Client: The target is small ribosomal subunit protein bS6 from a Halanaerobiaceae bacterium.

Target sequence: MTRLYETAFVLRPDLEEEARDALLERIKGIITDNQGEIVEVDVWGNKKLAYEINKYDTGFYVIMTFKGGTALVKELERNFRILDGVLRSLVINKEG

Starting minibinder: SEEREKELRRIEEEGMKIIEELKADFENPESSEDEIKEKLKKLVEVYEELRERFSNPEDDPKARRLYEKLERAILKFEILLIRREAR

Structure prediction before any mutation:
């Protein structure tokens, strides 16, 4: 069953632009490789963190809207936990 | 370990109260941004207390679940606050 999801993730602020772009493309690839469809990518850029993470006080915020099934969401969440450049993440089911 | 469980329950109750208050604030378009920021700061303080007192969550599954719940909540409210500030 395909549903509309939103993910927010926060990347290390000290990544070089090329490395950050590659990481973003890798995250997009997880979605498309797992039967998902990216609806929107909204790059908010560097923002101050609510609390310090690994001595960072800022992070690079990205919001993505996508369609997919629960298997995709699990795979995406799994990758967020192991990808070195991702400080925080969440996935919200927009349909309830 | 009764004292440890009581301390974890106290931290959880405090965090959940703030989470419910923040949910209500974001459902009300007239809620003060300054009050929301102050509550979010307090929620972060609860999270930091949890990390200080339960620094090894692998040994305590209830503490681990509370870590994750607070981390998710803080990020969610950060996102909502940024969006509210932009309206």
């Amino acid at each position: 069953m395909t549903r509309l999801y939103e993910t927010a993730f926060v990347l290390r602020p000290d990544l070089e632009e090329e490395a950050r772009d590659a990481l973003l493309e890798r995250i997009k690839g997880i979605i498309t490789d797992n039967q998902g469809e990216i609806v929107e990518v909204d790059v908010w850029g560097n923002k101050k963190l609510a609390y310090e993470i690994n001595k960072y006080d800022t992070g690079f915020y990205v919001i993505m809207t996508f369609k997919g099934g629960t298997a995709l969401v699990k795979e995406l969440e799994r990758n967020f936990r192991i990808l070195d450049g991702v400080l925080r993440s969440l996935v919200i089911n927009k349909e309830g | 370990s009764e004292e440890r469980e009581k301390e974890l329950r106290r931290i959880e109750e405090e965090g959940m109260k703030i989470i419910e208050e923040l949910k209500a604030d974001f459902e009300n378009p007239e809620s003060s941004e300054d009050e929301i920021k102050e509550k979010l700061k307090k929620l972060v303080e609860v999270y930091e207390e949890l990390r200080e007192r339960f620094s090894n969550p692998e040994d305590d599954p209830k503490a681990r679940r509370l870590y994750e719940k607070l981390e998710r909540a803080i990020l969610k409210f950060e996102i909502l606050l940024i969006r509210r500030e932009a309206r």

Consultant: Every structure and binding effect discussed here is a computed prediction rather than a measurement.

Client: The first step is K76A, in the binder's third helix. What happens?

Consultant: Computed binding is essentially unchanged, so the starting design remains the reference, our best so far. Lysine only grazes the target's L90, as does alanine, which suggests the long side chain contributes little.

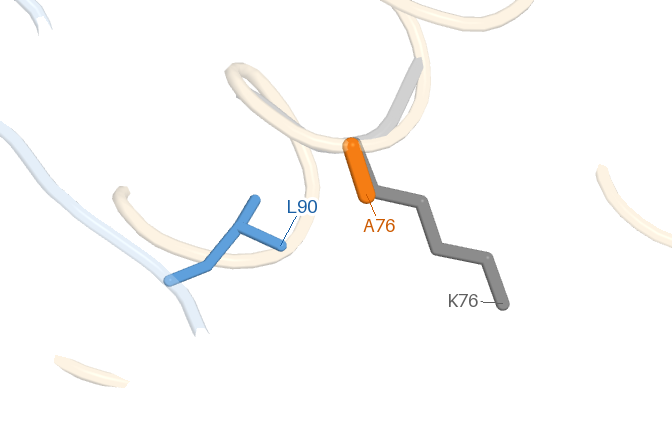
K76A beside target L90, with the old side chain gray, the new one orange and target residues blue. Only one of the repeated predictions is pictured each time, with dashes for its possible hydrogen bonds; the text follows the consensus of the predictions, so the two can differ.

Client: What about E71I with E78F, in the same helix?

Consultant: That is a far poorer predicted binder. In the reference, E71 forms a salt bridge with target R88, while E78 hydrogen-bonds to the target's Y61 and A50 backbone. Hydrophobic replacements can make none of those bonds, a plausible cause. The variant has no reliable modelled placement, though, and the two swaps' effects cannot be separated.

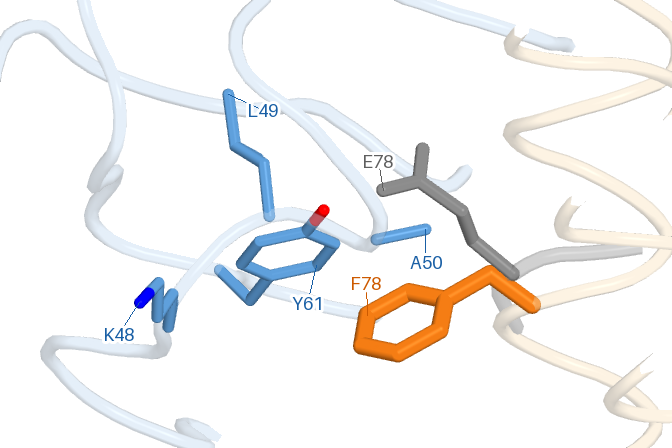
E78F with target K48, L49, A50 and Y61.

Client: And Y47R, in the second helix, with E78S?

Consultant: The pair ranks lower. Binder Y47 lies against target Y51 and hydrogen-bonds to target R88. Arginine finds a salt bridge with target D57, but gives up those contacts and brings positive charge near R88. The short serine touches target L49 and loses both of glutamate's hydrogen bonds. Either swap could be responsible.

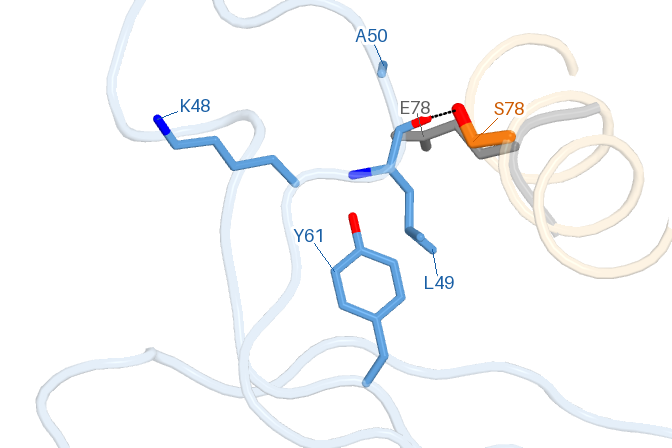
E78S with target K48, L49, A50 and Y61.

Client: How does K76R fare?

Consultant: Computed binding goes up, and this becomes the reference. Where lysine merely brushes target L90, arginine rests against I92 on the same strand. Its longer reach and flat end probably cover that hydrophobic surface better.

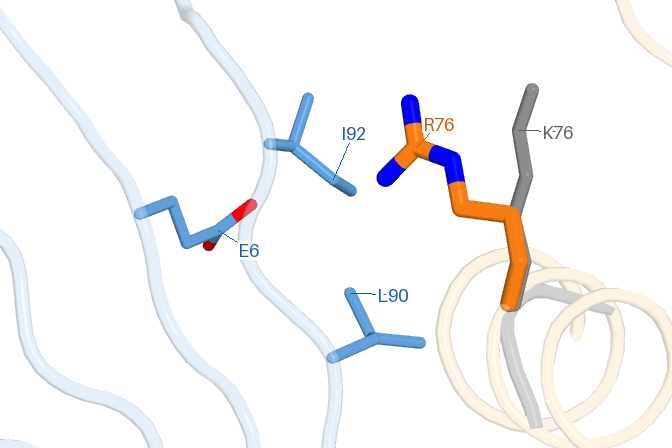
K76R with target E6, L90 and I92.

Client: Next is R72D with E78Q, both in the third helix.

Consultant: This is a better predicted binder, so both swaps join R76 in the reference. Position 72 only skims target S89 and L90, before and after. Glutamine at 78 keeps the hydrogen bond to target Y61, leans against its ring, and bonds to the backbone of target K48 instead of A50. Binder V44 loses touch with A50.

An amide can donate as well as accept hydrogen bonds, which may suit this loop. Aspartate might also help by removing positive charge in the neighbourhood of target R88, so neither swap can take the credit alone.

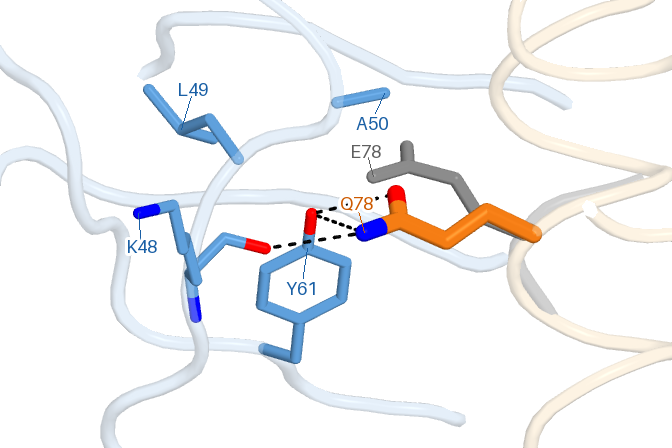
E78Q with target K48, L49, A50 and Y61.

Client: What does R76Y do?

Consultant: It ranks level with the reference, and R76 stays. Arginine now lies across both L90 and I92 of the target, and tyrosine does the same. Covering that patch seems to matter more than carrying a charge.

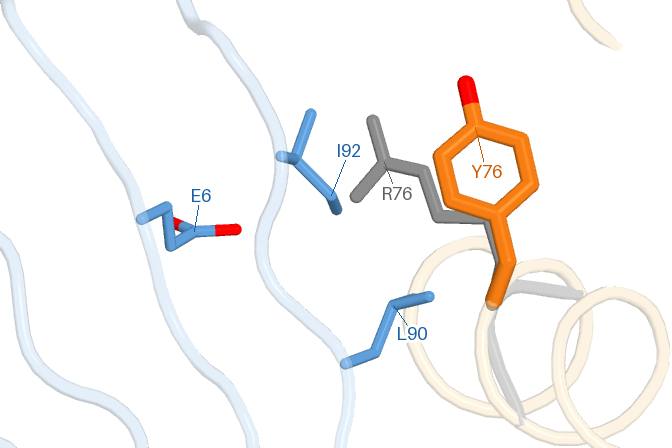
R76Y with target E6, L90 and I92.

Client: And E71D?

Consultant: Computed binding goes down sharply. Aspartate keeps the salt bridge to target R88 and adds a hydrogen bond to target Y51. Elsewhere, binder V44 and I82 gain contacts, but Q78 loses its hold on target Y61, and binder R51 loses the reference's hydrogen bond to the backbone of target E52. Perhaps reaching R88 with a shorter side chain shifts the binder. The right charge alone appears insufficient.

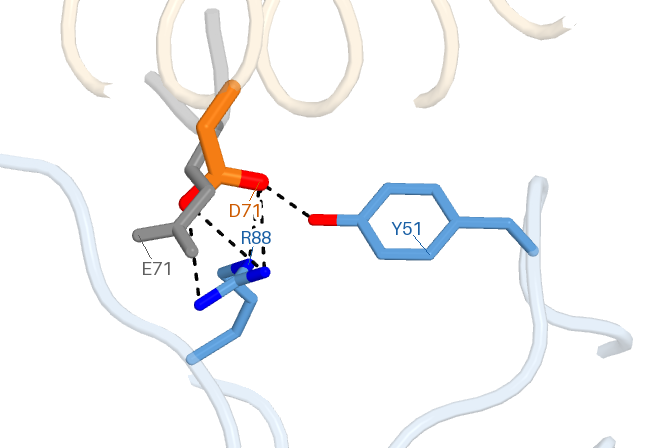
E71D with target Y51 and R88.

Client: Suppose we combine L75Q and Q78F.

Consultant: The design ranks far lower, with no dependable bound structure. In the reference, L75, midway along the third helix, sits against the target strand at R88, S89 and L90. Glutamine would bring a polar group to that close contact, while phenylalanine cannot make Q78's hydrogen bonds. Both designs with F78 fare badly, but each carries a second swap.

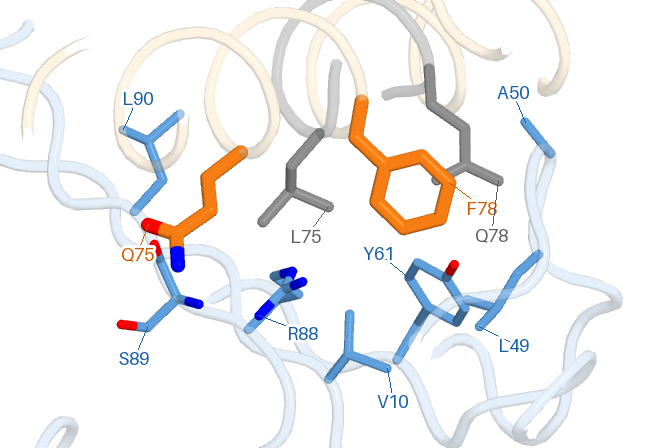
L75Q and Q78F with target V10, L49, A50, Y61 and R88 to L90.

Client: What about V46T, in the second helix?

Consultant: Predicted binding holds steady, and the reference keeps valine. Neither it nor the similarly shaped threonine makes lasting contact with the target.

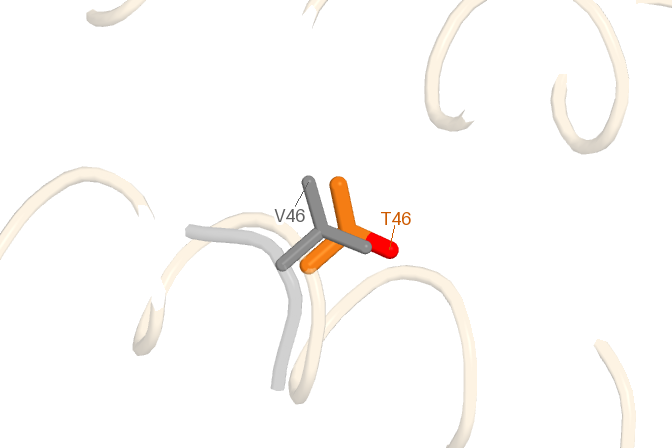
V46T, with no target residue near enough to draw.

Client: And E27S, in the first helix?

Consultant: The ranking hardly moves, so the swap is not carried forward. Neither side chain engages the target consistently, which probably explains why the charge is dispensable.

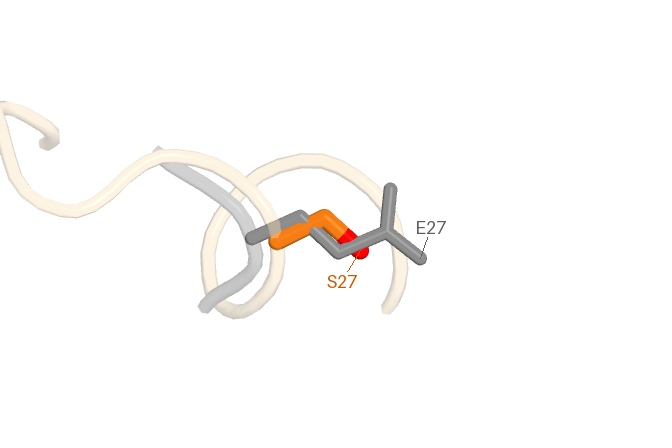
E27S, with no target residue within drawing range.

Client: What comes of E71K?

Consultant: It is a poorer predicted binder. The salt bridge with target R88 gives way to two neighbouring positive charges. Binder R51 loses its backbone bond, and Q78 slips off the ring of target Y61 and gains contact with A50. Repulsion is a reasonable explanation, although the contacts don't show why aspartate, with the matching charge, costs even more.

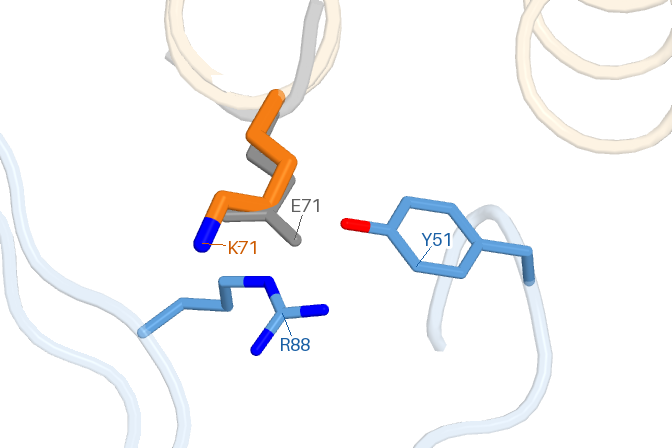
E71K with target Y51 and R88.

Client: How about Y47G with R51Y?

Consultant: Computed binding goes down a long way. Glycine removes the ring that meets target Y51 and the hydrogen bond to target R88. The binder's new tyrosine at 51 drops arginine's bond to the backbone of target E52, and neither position keeps a stable contact. Glycine may also loosen the helix. This suggests the second helix supplies real support, without showing which position matters more.

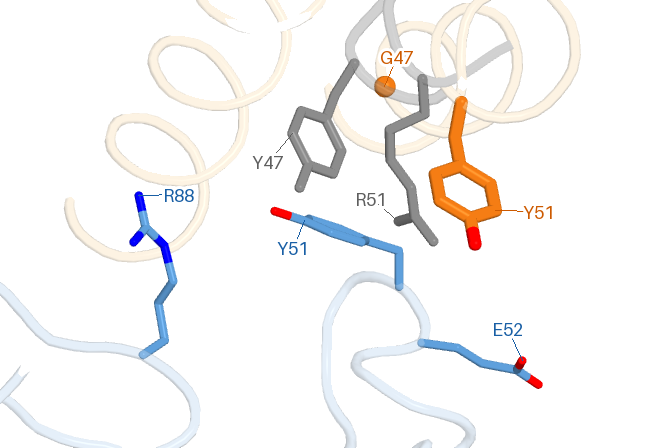
Y47G and R51Y with target Y51, E52 and R88.

Client: Now I82M with R83E, near the end of the third helix.

Consultant: Together they make a much poorer predicted binder. Methionine keeps isoleucine's contact with target W44 and also reaches Y61. Glutamate at 83 still touches W44, but replaces arginine's salt bridge to target E6 with two adjacent negative charges. That reversal is the likelier cause, though the swaps are not tested separately.

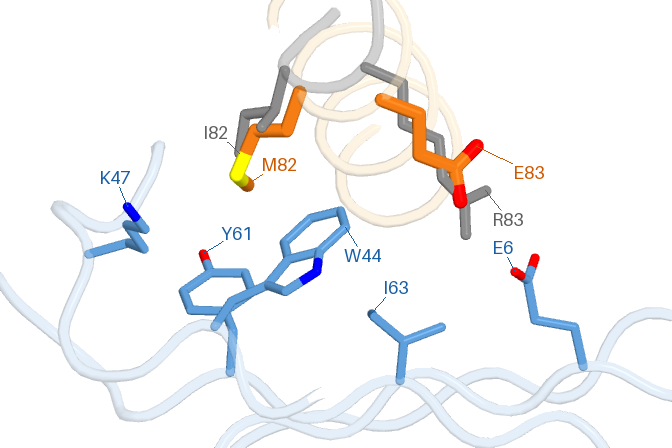
I82M and R83E with target E6, W44, K47, Y61 and I63.

Client: What does Q78K give?

Consultant: It ranks far lower, and the prediction cannot settle on a bound arrangement. Glutamine's bonds to the target's Y61 and K48 backbone are at stake. Lysine is longer, positive and unable to accept a hydrogen bond, so it may fit poorly beside this lysine-bearing stretch. As a lone swap, it shows that position 78 is sensitive in its own right.

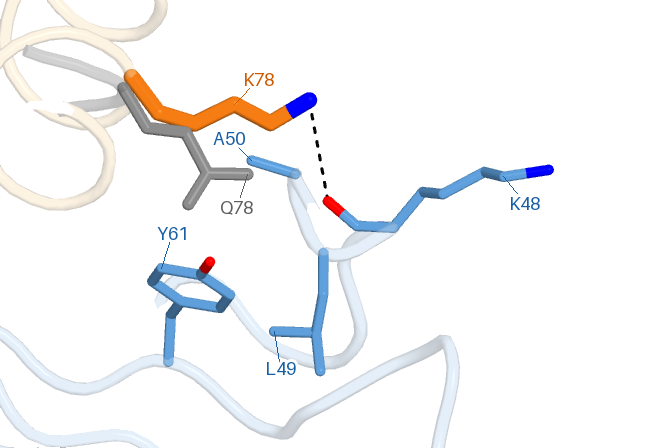
Q78K with target K48, L49, A50 and Y61.

Client: And R83K?

Consultant: Computed binding stays about the same, and the reference retains arginine. Lysine preserves the salt bridge to target E6 and the contact with W44, and likewise sits near the positive target K94. Either long, positive side chain seems to serve.

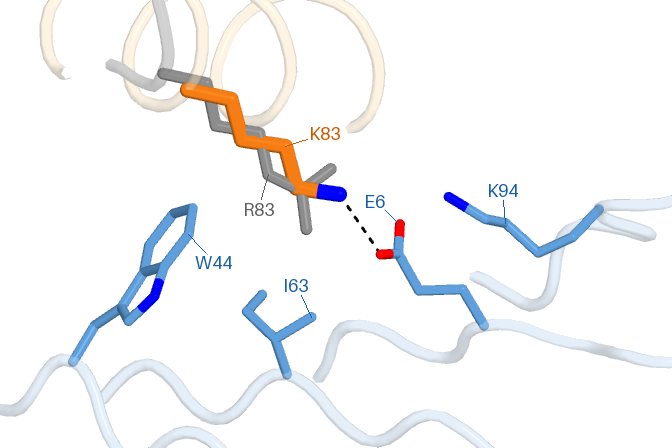
R83K with target E6, W44, I63 and K94.

Client: What happens with D72E?

Consultant: It is an equally good predicted binder, so D72 stays. Aspartate brushes target S89 and L90, while glutamate brushes L90 and V91. With such light contact, the extra length apparently matters little.

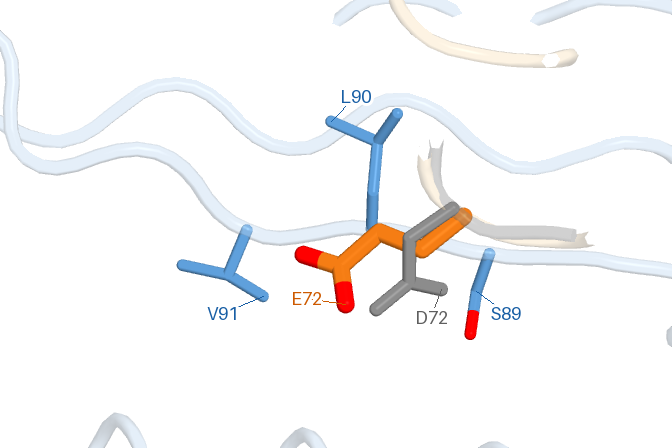
D72E with target S89, L90 and V91.

Client: And D72E together with L75Y?

Consultant: Computed binding goes down steeply. Glutamate at 72 again only skims the target, and is neutral on its own, which points to L75Y. Tyrosine keeps leucine's contacts with target R88 to L90, reaches V10 and hydrogen-bonds to the backbone of A8. However, binder E71 loses its salt bridge to R88, and binder R51 its bond to E52. The larger ring probably displaces the binder, costing more than its new contacts return.

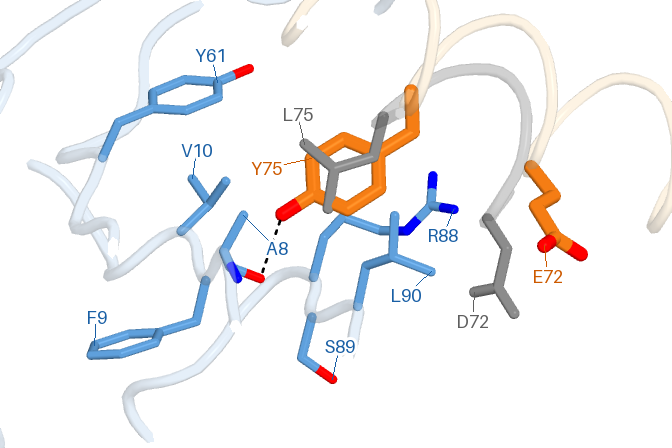
L75Y and D72E with target A8, F9, V10, Y61 and R88 to L90.

Client: Which design comes out best overall?

Consultant: The reference carrying R72D, K76R and E78Q. It is a far better predicted binder than the start, and its interface is modelled with confidence.

Final sequence: SEEREKELRRIEEEGMKIIEELKADFENPESSEDEIKEKLKKLVEVYEELRERFSNPEDDPKARRLYEKLEDAILRFQILLIRREAR

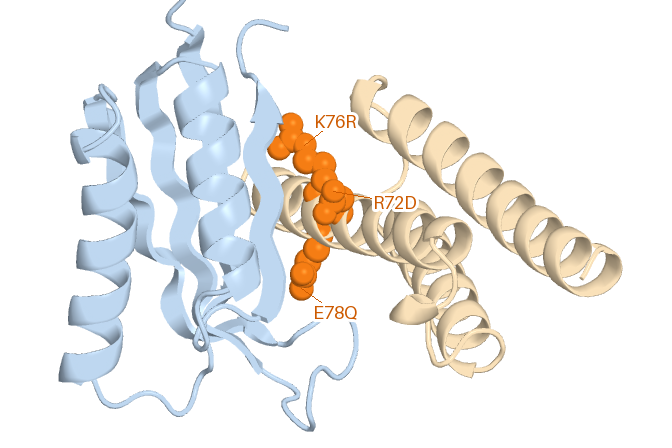
The final complex, with the target pale blue, the binder pale orange and side chains that differ from the start as orange spheres.

Client: So what does this target want from a binder?

Consultant: The predictions favor a helix laid across its strands and adjoining loop. On that helix, they favor glutamate at 71 to pair with target R88, leucine at 75 against R88 to L90, and arginine or tyrosine at 76 over L90 and I92. Glutamine at 78, which arrives together with an acidic residue at 72, bonds to the target's Y61 and K48 backbone. Arginine or lysine at 83 pairs with target E6.

Hydrophobic residues complete that face: binder I74 meets target Y51, I79 meets A8, W44 and I63, and I82 meets W44, although none is varied alone. From the second helix, binder Y47 and R51 add hydrogen bonds to target R88 and the E52 backbone. Binder positions 27 and 46 tolerate the swaps tried.

The predictions argue against shortening or reversing the charge of E71, tyrosine at 75 and lysine at 78. On the weaker evidence of paired swaps, they also disfavor a polar residue at 75, phenylalanine at 78, an acid at 83 and losing Y47. Above all, they favor side chains that add contact while leaving the existing salt bridges and hydrogen bonds in place.